A helical stretch and its neighboring loops form most of the surface that the binder covers on this target, a GIY-YIG nuclease family protein. The binder is a nanobody, numbered sequentially along its chain, as is the target.

Target sequence: MLRGIVTARSLMSITSASIPFTESLIANAPQAPGVFALWAGGGIVYYGRAMTIRIALDEQLRARMLSGERVSGCSWEVAADPEQRQRELMFGYLAAHQRMPLWNDPQRLPTC

Starting nanobody: EVQLVESGGGLVQAGGSLRLSCVASGISVSDLAVAWYRQPPGNERDWVATIDPVSTQYADSVKGRFTVSRDNAKNTLYLQMNSLEPEDTATYYCWDMDREIWGQGTLVTVSS

Predicted complex (target, then binder):
Amino acid sequence: MLRGIVTARSLMSITSASIPFTESLIANAPQAPGVFALWAGGGIVYYGRAMTIRIALDEQLRARMLSGERVSGCSWEVAADPEQRQRELMFGYLAAHQRMPLWNDPQRLPTC
Amino acid sequence: EVQLVESGGGLVQAGGSLRLSCVASGISVSDLAVAWYRQPPGNERDWVATIDPVSTQYADSVKGRFTVSRDNAKNTLYLQMNSLEPEDTATYYCWDMDREIWGQGTLVTVSS
């Protein structure tokens, strides 16, 4: 149980908190450009960018249902320049972990 | 179509230096976010360094020895490798982060 910690921006941060990755909860995602993260095993496994965050999360949910890959949570951040923001997040992850997030790892990505 | 081509690999003695090139076509190198990776024989790829228009980052294992740079006139990225050690032996790749495109790689062998 969390103690009564309140901040102006404590509801969600793309790197520090997530919501369950479900159709009902991602329906609240912004219809706006930005970035999102997928979470598994207690950590971030993918950073993505989108011109419309809600649409991208719907697509990710559908893709994971078909593939059977388990995603435990998601988070997002509205950003006017999604490519730049995704690069910032990826660079931060690289600095902290000395590797890409698991599903951004080029060695893992399919060639076709 | 966008392509990246690495070159400059070869055999070098420990303690030596080598400069790798990553030549871009179909896109200006001034706009690229590129990561250098290396794959030691029989191992997975390891992240080496990243360069984008505003910043550079290096893996802890190469800091102070390797430098990335950009030559807009030649549309080429460089990886300058100094104080080479046998554990630097690997195939080196450049990877376009935004388009998720790999080069074909260039082999570096560091002999003791």

Every complex here is modeled, and every binding outcome is a prediction drawn from those models, not a measurement. Each step mutates the current lead, the best binder so far. The starting design has no reliable pose, so what its residues touch is unknown.

Step 1 changes A to N at position 59 in CDR2, plus D to E at position 98 and E to D at position 100 in CDR3. Would dropping this variant mean missing a better binder?

Prediction: No, drop it; modeled binding declines. The mutations preserve charge, and the pose remains too uncertain to suggest a cause.

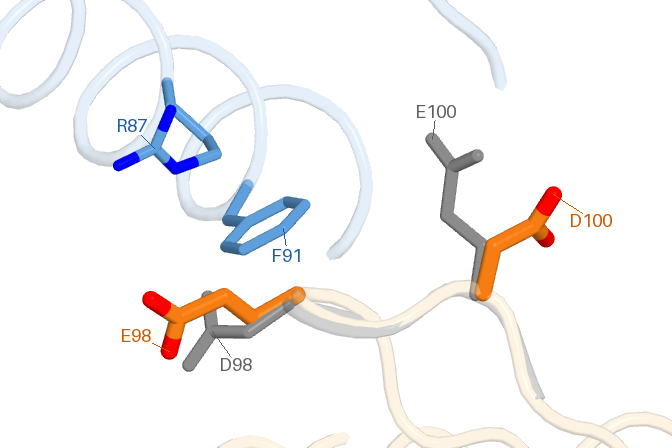
Positions 98 (D to E) and 100 (E to D) near target R87 and F91, with the old binder laid onto the new pose, old side chains gray, new ones orange and target residues blue. Dashes in these pictures mark polar contacts in a single prediction; the text follows the consensus of the predictions, so the two can differ.

Step 2 changes A to P at position 33 in CDR1. Does this raise binding?

Prediction: It doesn't; it lowers predicted binding. Proline restricts the backbone, but no dependable pose shows whether that matters here.

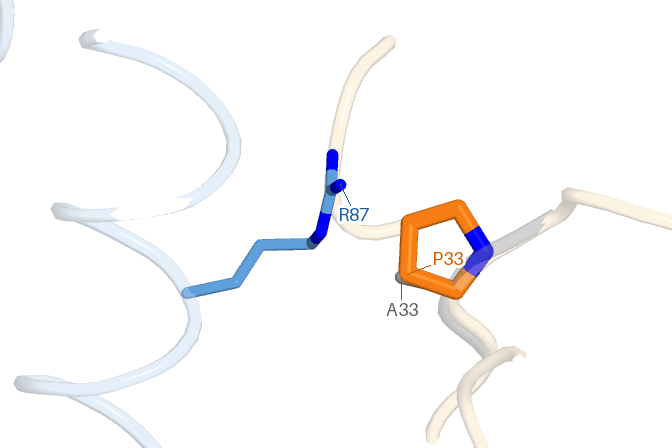
A to P at position 33 near target R87, with the old binder laid onto the new pose.

Step 3 tries A to T at position 33. Is it true that this variant binds more poorly than the current lead?

Prediction: Yes, computed binding is weaker, and the pose is still unsettled. Threonine and proline are both larger than alanine, so space may be limited.

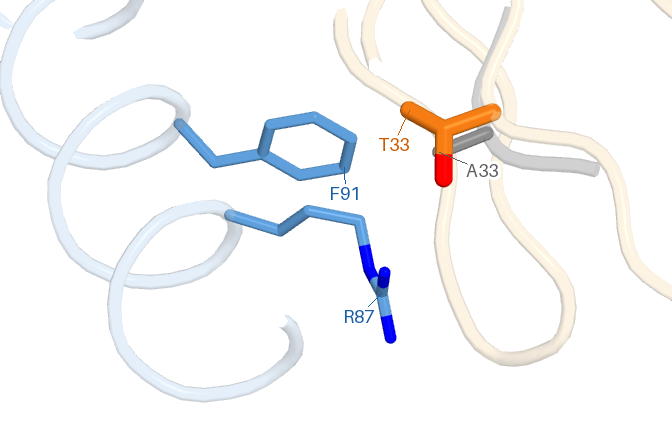
A to T at position 33, with target R87 and F91.

Step 4 combines A to P at position 33, S to D at position 55 in CDR2, and D to R at position 98. Would discarding it cost us a better binder?

Prediction: No, expected binding falls. Without a trustworthy pose, the contacts offer no explanation.

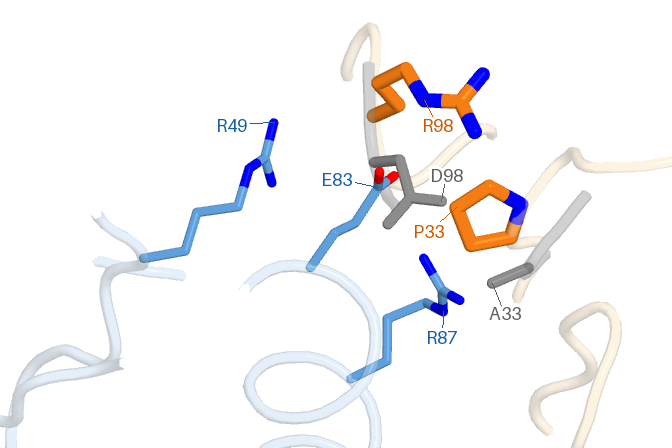
Positions 98 (D to R) and 33 (A to P), with target R49, E83 and R87.

Step 5 changes D to Y at position 52, trading an acid for an aromatic ring in CDR2. Does binding rise?

Prediction: It doesn't; modeled binding drops. The ring brings no definite pose, leaving the reason open.

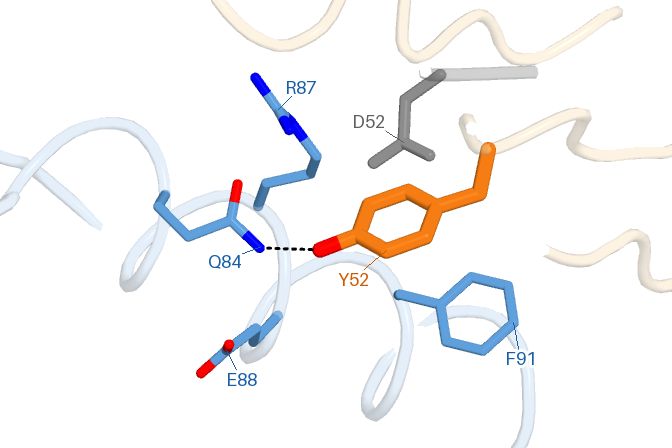
D to Y at position 52, with target Q84, R87, E88 and F91.

Step 6 changes Q to E at position 57, adding negative charge to CDR2. A colleague expects poorer binding; do you agree?

Prediction: No, predicted binding is far stronger, and this becomes the current lead. A credible pose appears, with binder E57 resting against target F91 and A95. Neither partner is charged, so these contacts don't explain why glutamate beats the similarly sized glutamine.

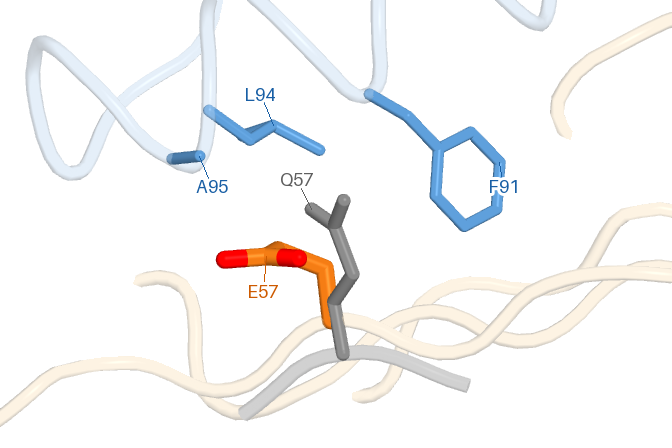
Q to E at position 57, with target F91, L94 and A95.

Step 7 changes T to M at position 56, where the CDR2 threonine only grazes target F91. Would skipping it mean missing a better binder?

Prediction: No, computed binding is about the same, and the lead stays. Methionine also just grazes target F91, suggesting that its extra length goes unused. Binder R45 loses its backbone hydrogen bond to target Q107.

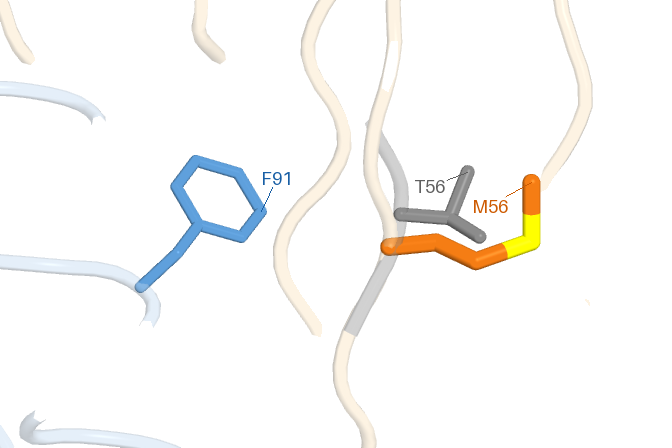
T to M at position 56, with target F91.

Step 8 changes I to Q at position 51, W to P at position 95 and D to V at position 98. The CDR2 isoleucine brushes target F91. In CDR3, the tryptophan lies against target M100 and P106, while the aspartate forms a salt bridge with target R87, close to the target's like-charged E83. Do these mutations raise binding?

Prediction: They don't; modeled binding falls sharply, and the pose becomes uncertain. Losing the large ring or the salt bridge could be responsible, but neither is tested alone.

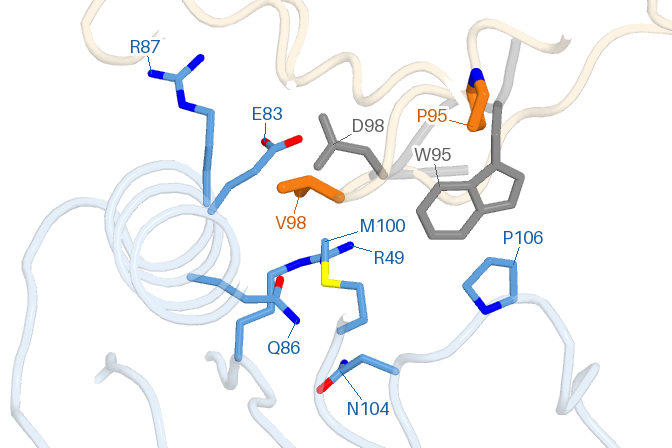
Positions 98 (D to V) and 95 (W to P), with target residues including E83, R87, M100 and P106.

Step 9 changes S to G at position 55, E to Q at position 57 and D to K at position 98. The serine and glutamate contact target F91, and the aspartate pairs with target R87. Is this variant a poorer binder than the lead?

Prediction: Yes, it is predicted to be far poorer, with no settled pose. Lysine might repel target R87, though undoing step 6 could suffice.

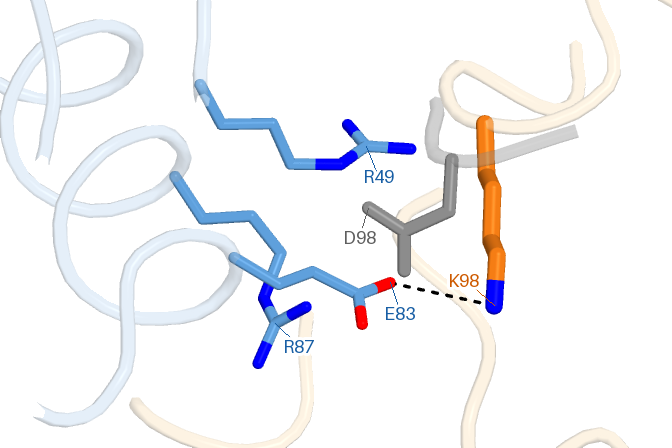
D to K at position 98, with target R49, E83 and R87.

Step 10 changes P to D at position 53, a CDR2 residue lightly touching target R87. Would leaving it out forfeit a better binder?

Prediction: No, expected binding declines. The aspartate finds no lasting partner. Binder M97 gains contact with target F91, but binder S55 and E57 lose theirs, and binder D31 loses its backbone hydrogen bond to target R87. Proline may be holding the loop in shape.

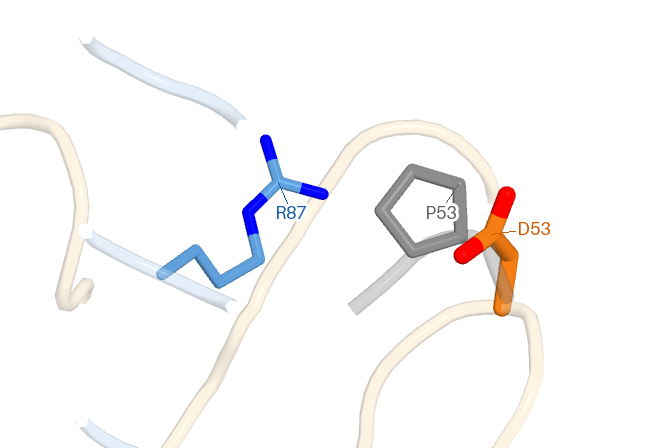
P to D at position 53, with target R87.

Step 11 changes L to V at position 32, D to N at position 52 and E to D at position 57. The CDR1 leucine skims target R87, both acids lie against target F91, and the glutamate also reaches target A95. Does binding improve?

Prediction: It doesn't; computed binding drops steeply, leaving no reliable pose. The shorter acid at position 57 may not reach its partners, although the other mutations could contribute.

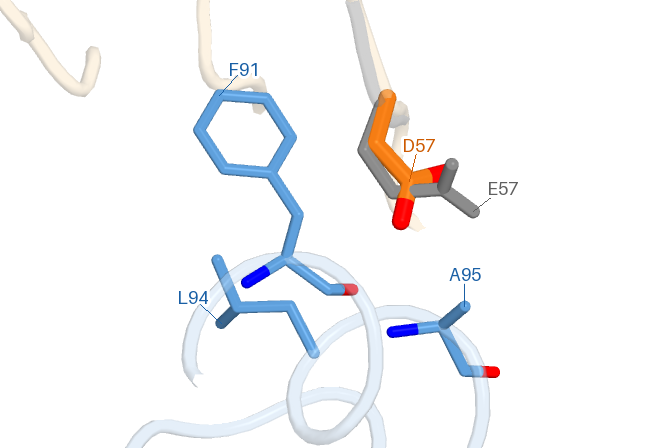
E to D at position 57 near target F91, L94 and A95, with the variant laid onto the earlier design's pose.

Step 12 changes E to I at position 100, a CDR3 site with no consistent target contact. Is it fair to expect weaker binding?

Prediction: Yes, modeled binding weakens. Isoleucine finds no steady partner either, while binder M97 gains contact with target F91. The contacts don't explain the decline.

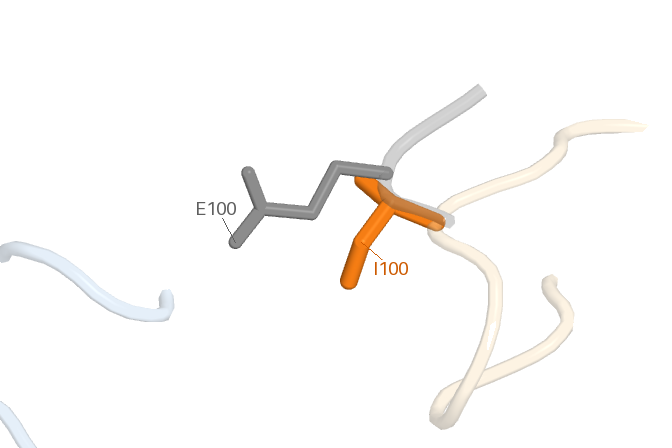
E to I at position 100, with no target residue close enough to draw.

Step 13 changes T to Y at position 50, where the CDR2 threonine sits against target F91 and L94. Would dropping it mean missing a better binder?

Prediction: Yes, keep it; predicted binding improves, making this the current lead. Tyrosine meets the same two residues, while binder D52 loses contact with target F91. The broad ring probably covers this hydrophobic patch more fully.

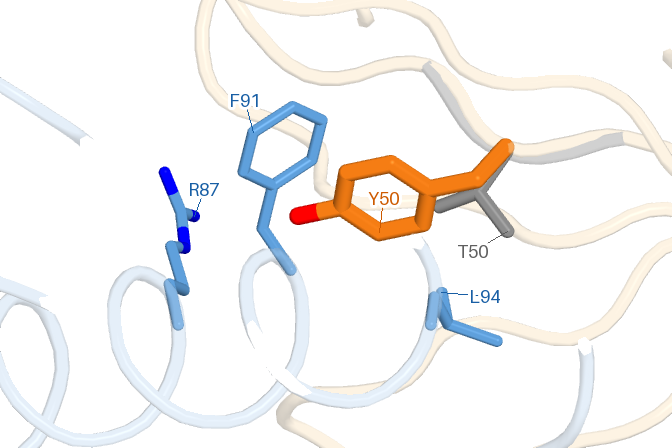
T to Y at position 50 near target R87, F91 and L94, with the old binder laid onto the new pose.

Step 14 changes S to R at position 30, Y to T at position 50 and E to Q at position 57. The CDR1 serine has no regular partner, while the other two together cover target F91, L94 and A95. Does this raise binding?

Prediction: It doesn't; expected binding is far lower. Binder R30 stays unengaged, T50 misses target L94, and Q57 makes only glancing contact. Binder D31, S55 and M97 lose their respective links to target R87, F91 and M90, though binder D52 and M97 now meet target F91. Reversing two earlier gains is the likely cause.

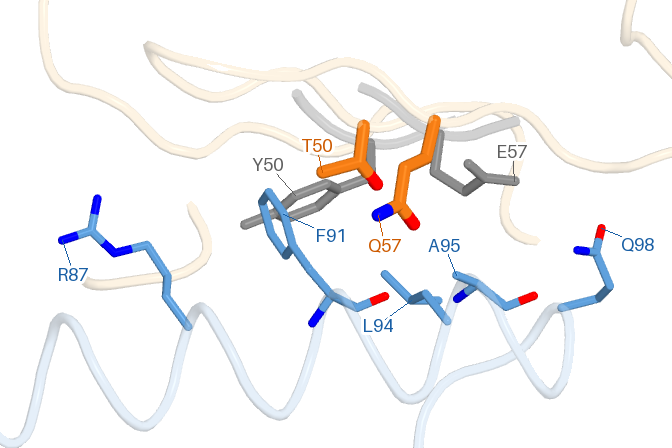
Positions 57 (E to Q) and 50 (Y to T), with target residues including F91, L94 and A95.

Step 15 changes L to I at position 32, A to G at position 33 and Y to R at position 50. The leucine brushes target R87, the alanine rests against it, and the tyrosine covers target F91 and L94. Your colleague expects poorer binding; what is your opinion?

Prediction: Computed binding is indeed much poorer, and no clear pose remains. Arginine may suit the hydrophobic patch badly, and glycine may loosen CDR1, but the effects cannot be separated.

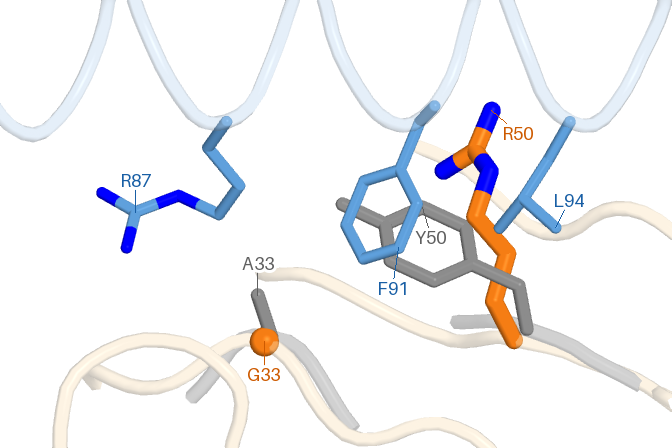
Positions 50 (Y to R) and 33 (A to G), with target R87, F91 and L94.

Step 16 changes V to K at position 54, S to R at position 55 and T to Y at position 56, all in CDR2. The valine has no steady contact, the serine lies against target F91, and the threonine grazes that ring. Would discarding this variant lose a better binder?

Prediction: Yes, modeled binding improves, and all three mutations enter the current lead. Binder R55 lies against target E88 and F91, while binder K54 and Y56 only brush target Q84 and F91, respectively. Positive charge near the target's acidic E88 may help, but no single mutation can be credited.

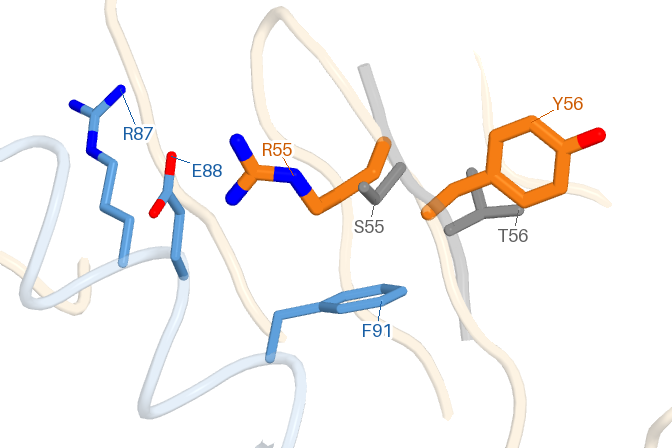
Positions 55 (S to R) and 56 (T to Y), with target R87, E88 and F91.

Step 17 changes P to W at position 53, where proline lightly touches target R87. Does this raise binding?

Prediction: It doesn't; predicted binding falls greatly. Tryptophan only skims target Q84 and R87. Binder R45 loses its backbone hydrogen bond to target Q107, but step 7 tolerates that loss, so a disturbed loop shape seems the likelier cause.

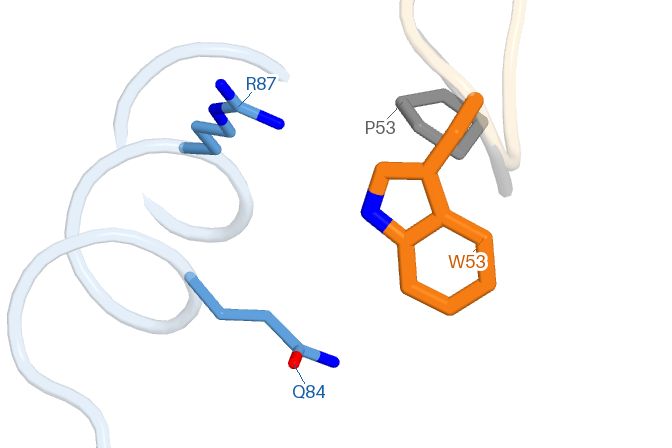
P to W at position 53, with target Q84 and R87.

The best design overall comes from step 16 and carries Y50, K54, R55, Y56 and E57. It is predicted to bind far better than the start, with moderate confidence in the modeled interface.

Final nanobody: EVQLVESGGGLVQAGGSLRLSCVASGISVSDLAVAWYRQPPGNERDWVAYIDPKRYEYADSVKGRFTVSRDNAKNTLYLQMNSLEPEDTATYYCWDMDREIWGQGTLVTVSS

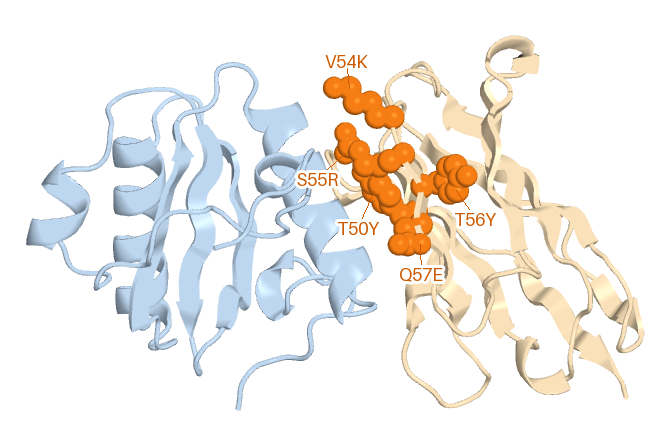
The whole final complex, with the target pale blue, the binder pale orange and side chains that differ from the start as orange spheres.

The predictions favor a binder whose CDR2 covers target F91, L94 and A95, using an aromatic ring at position 50 and glutamate at 57. A long, positive side chain at 55 may complement target E88. Around target R87, they favor keeping the binder's small A33, its salt-bridging D98, its hydrophobic M97 and the backbone hydrogen bond from D31. Binder W95, with framework Y37 and W102, supplies aromatic packing against target P106, while framework R45, W47 and D60 extend the interface, though these framework roles go untested.

The predictions argue against replacing binder P53 or putting isoleucine at 100, even though those positions make little or no contact. On the weaker evidence of combined mutations, they also discourage shortening binder E57, placing a charge at 50, or removing the ring at 95 or the acid at 98.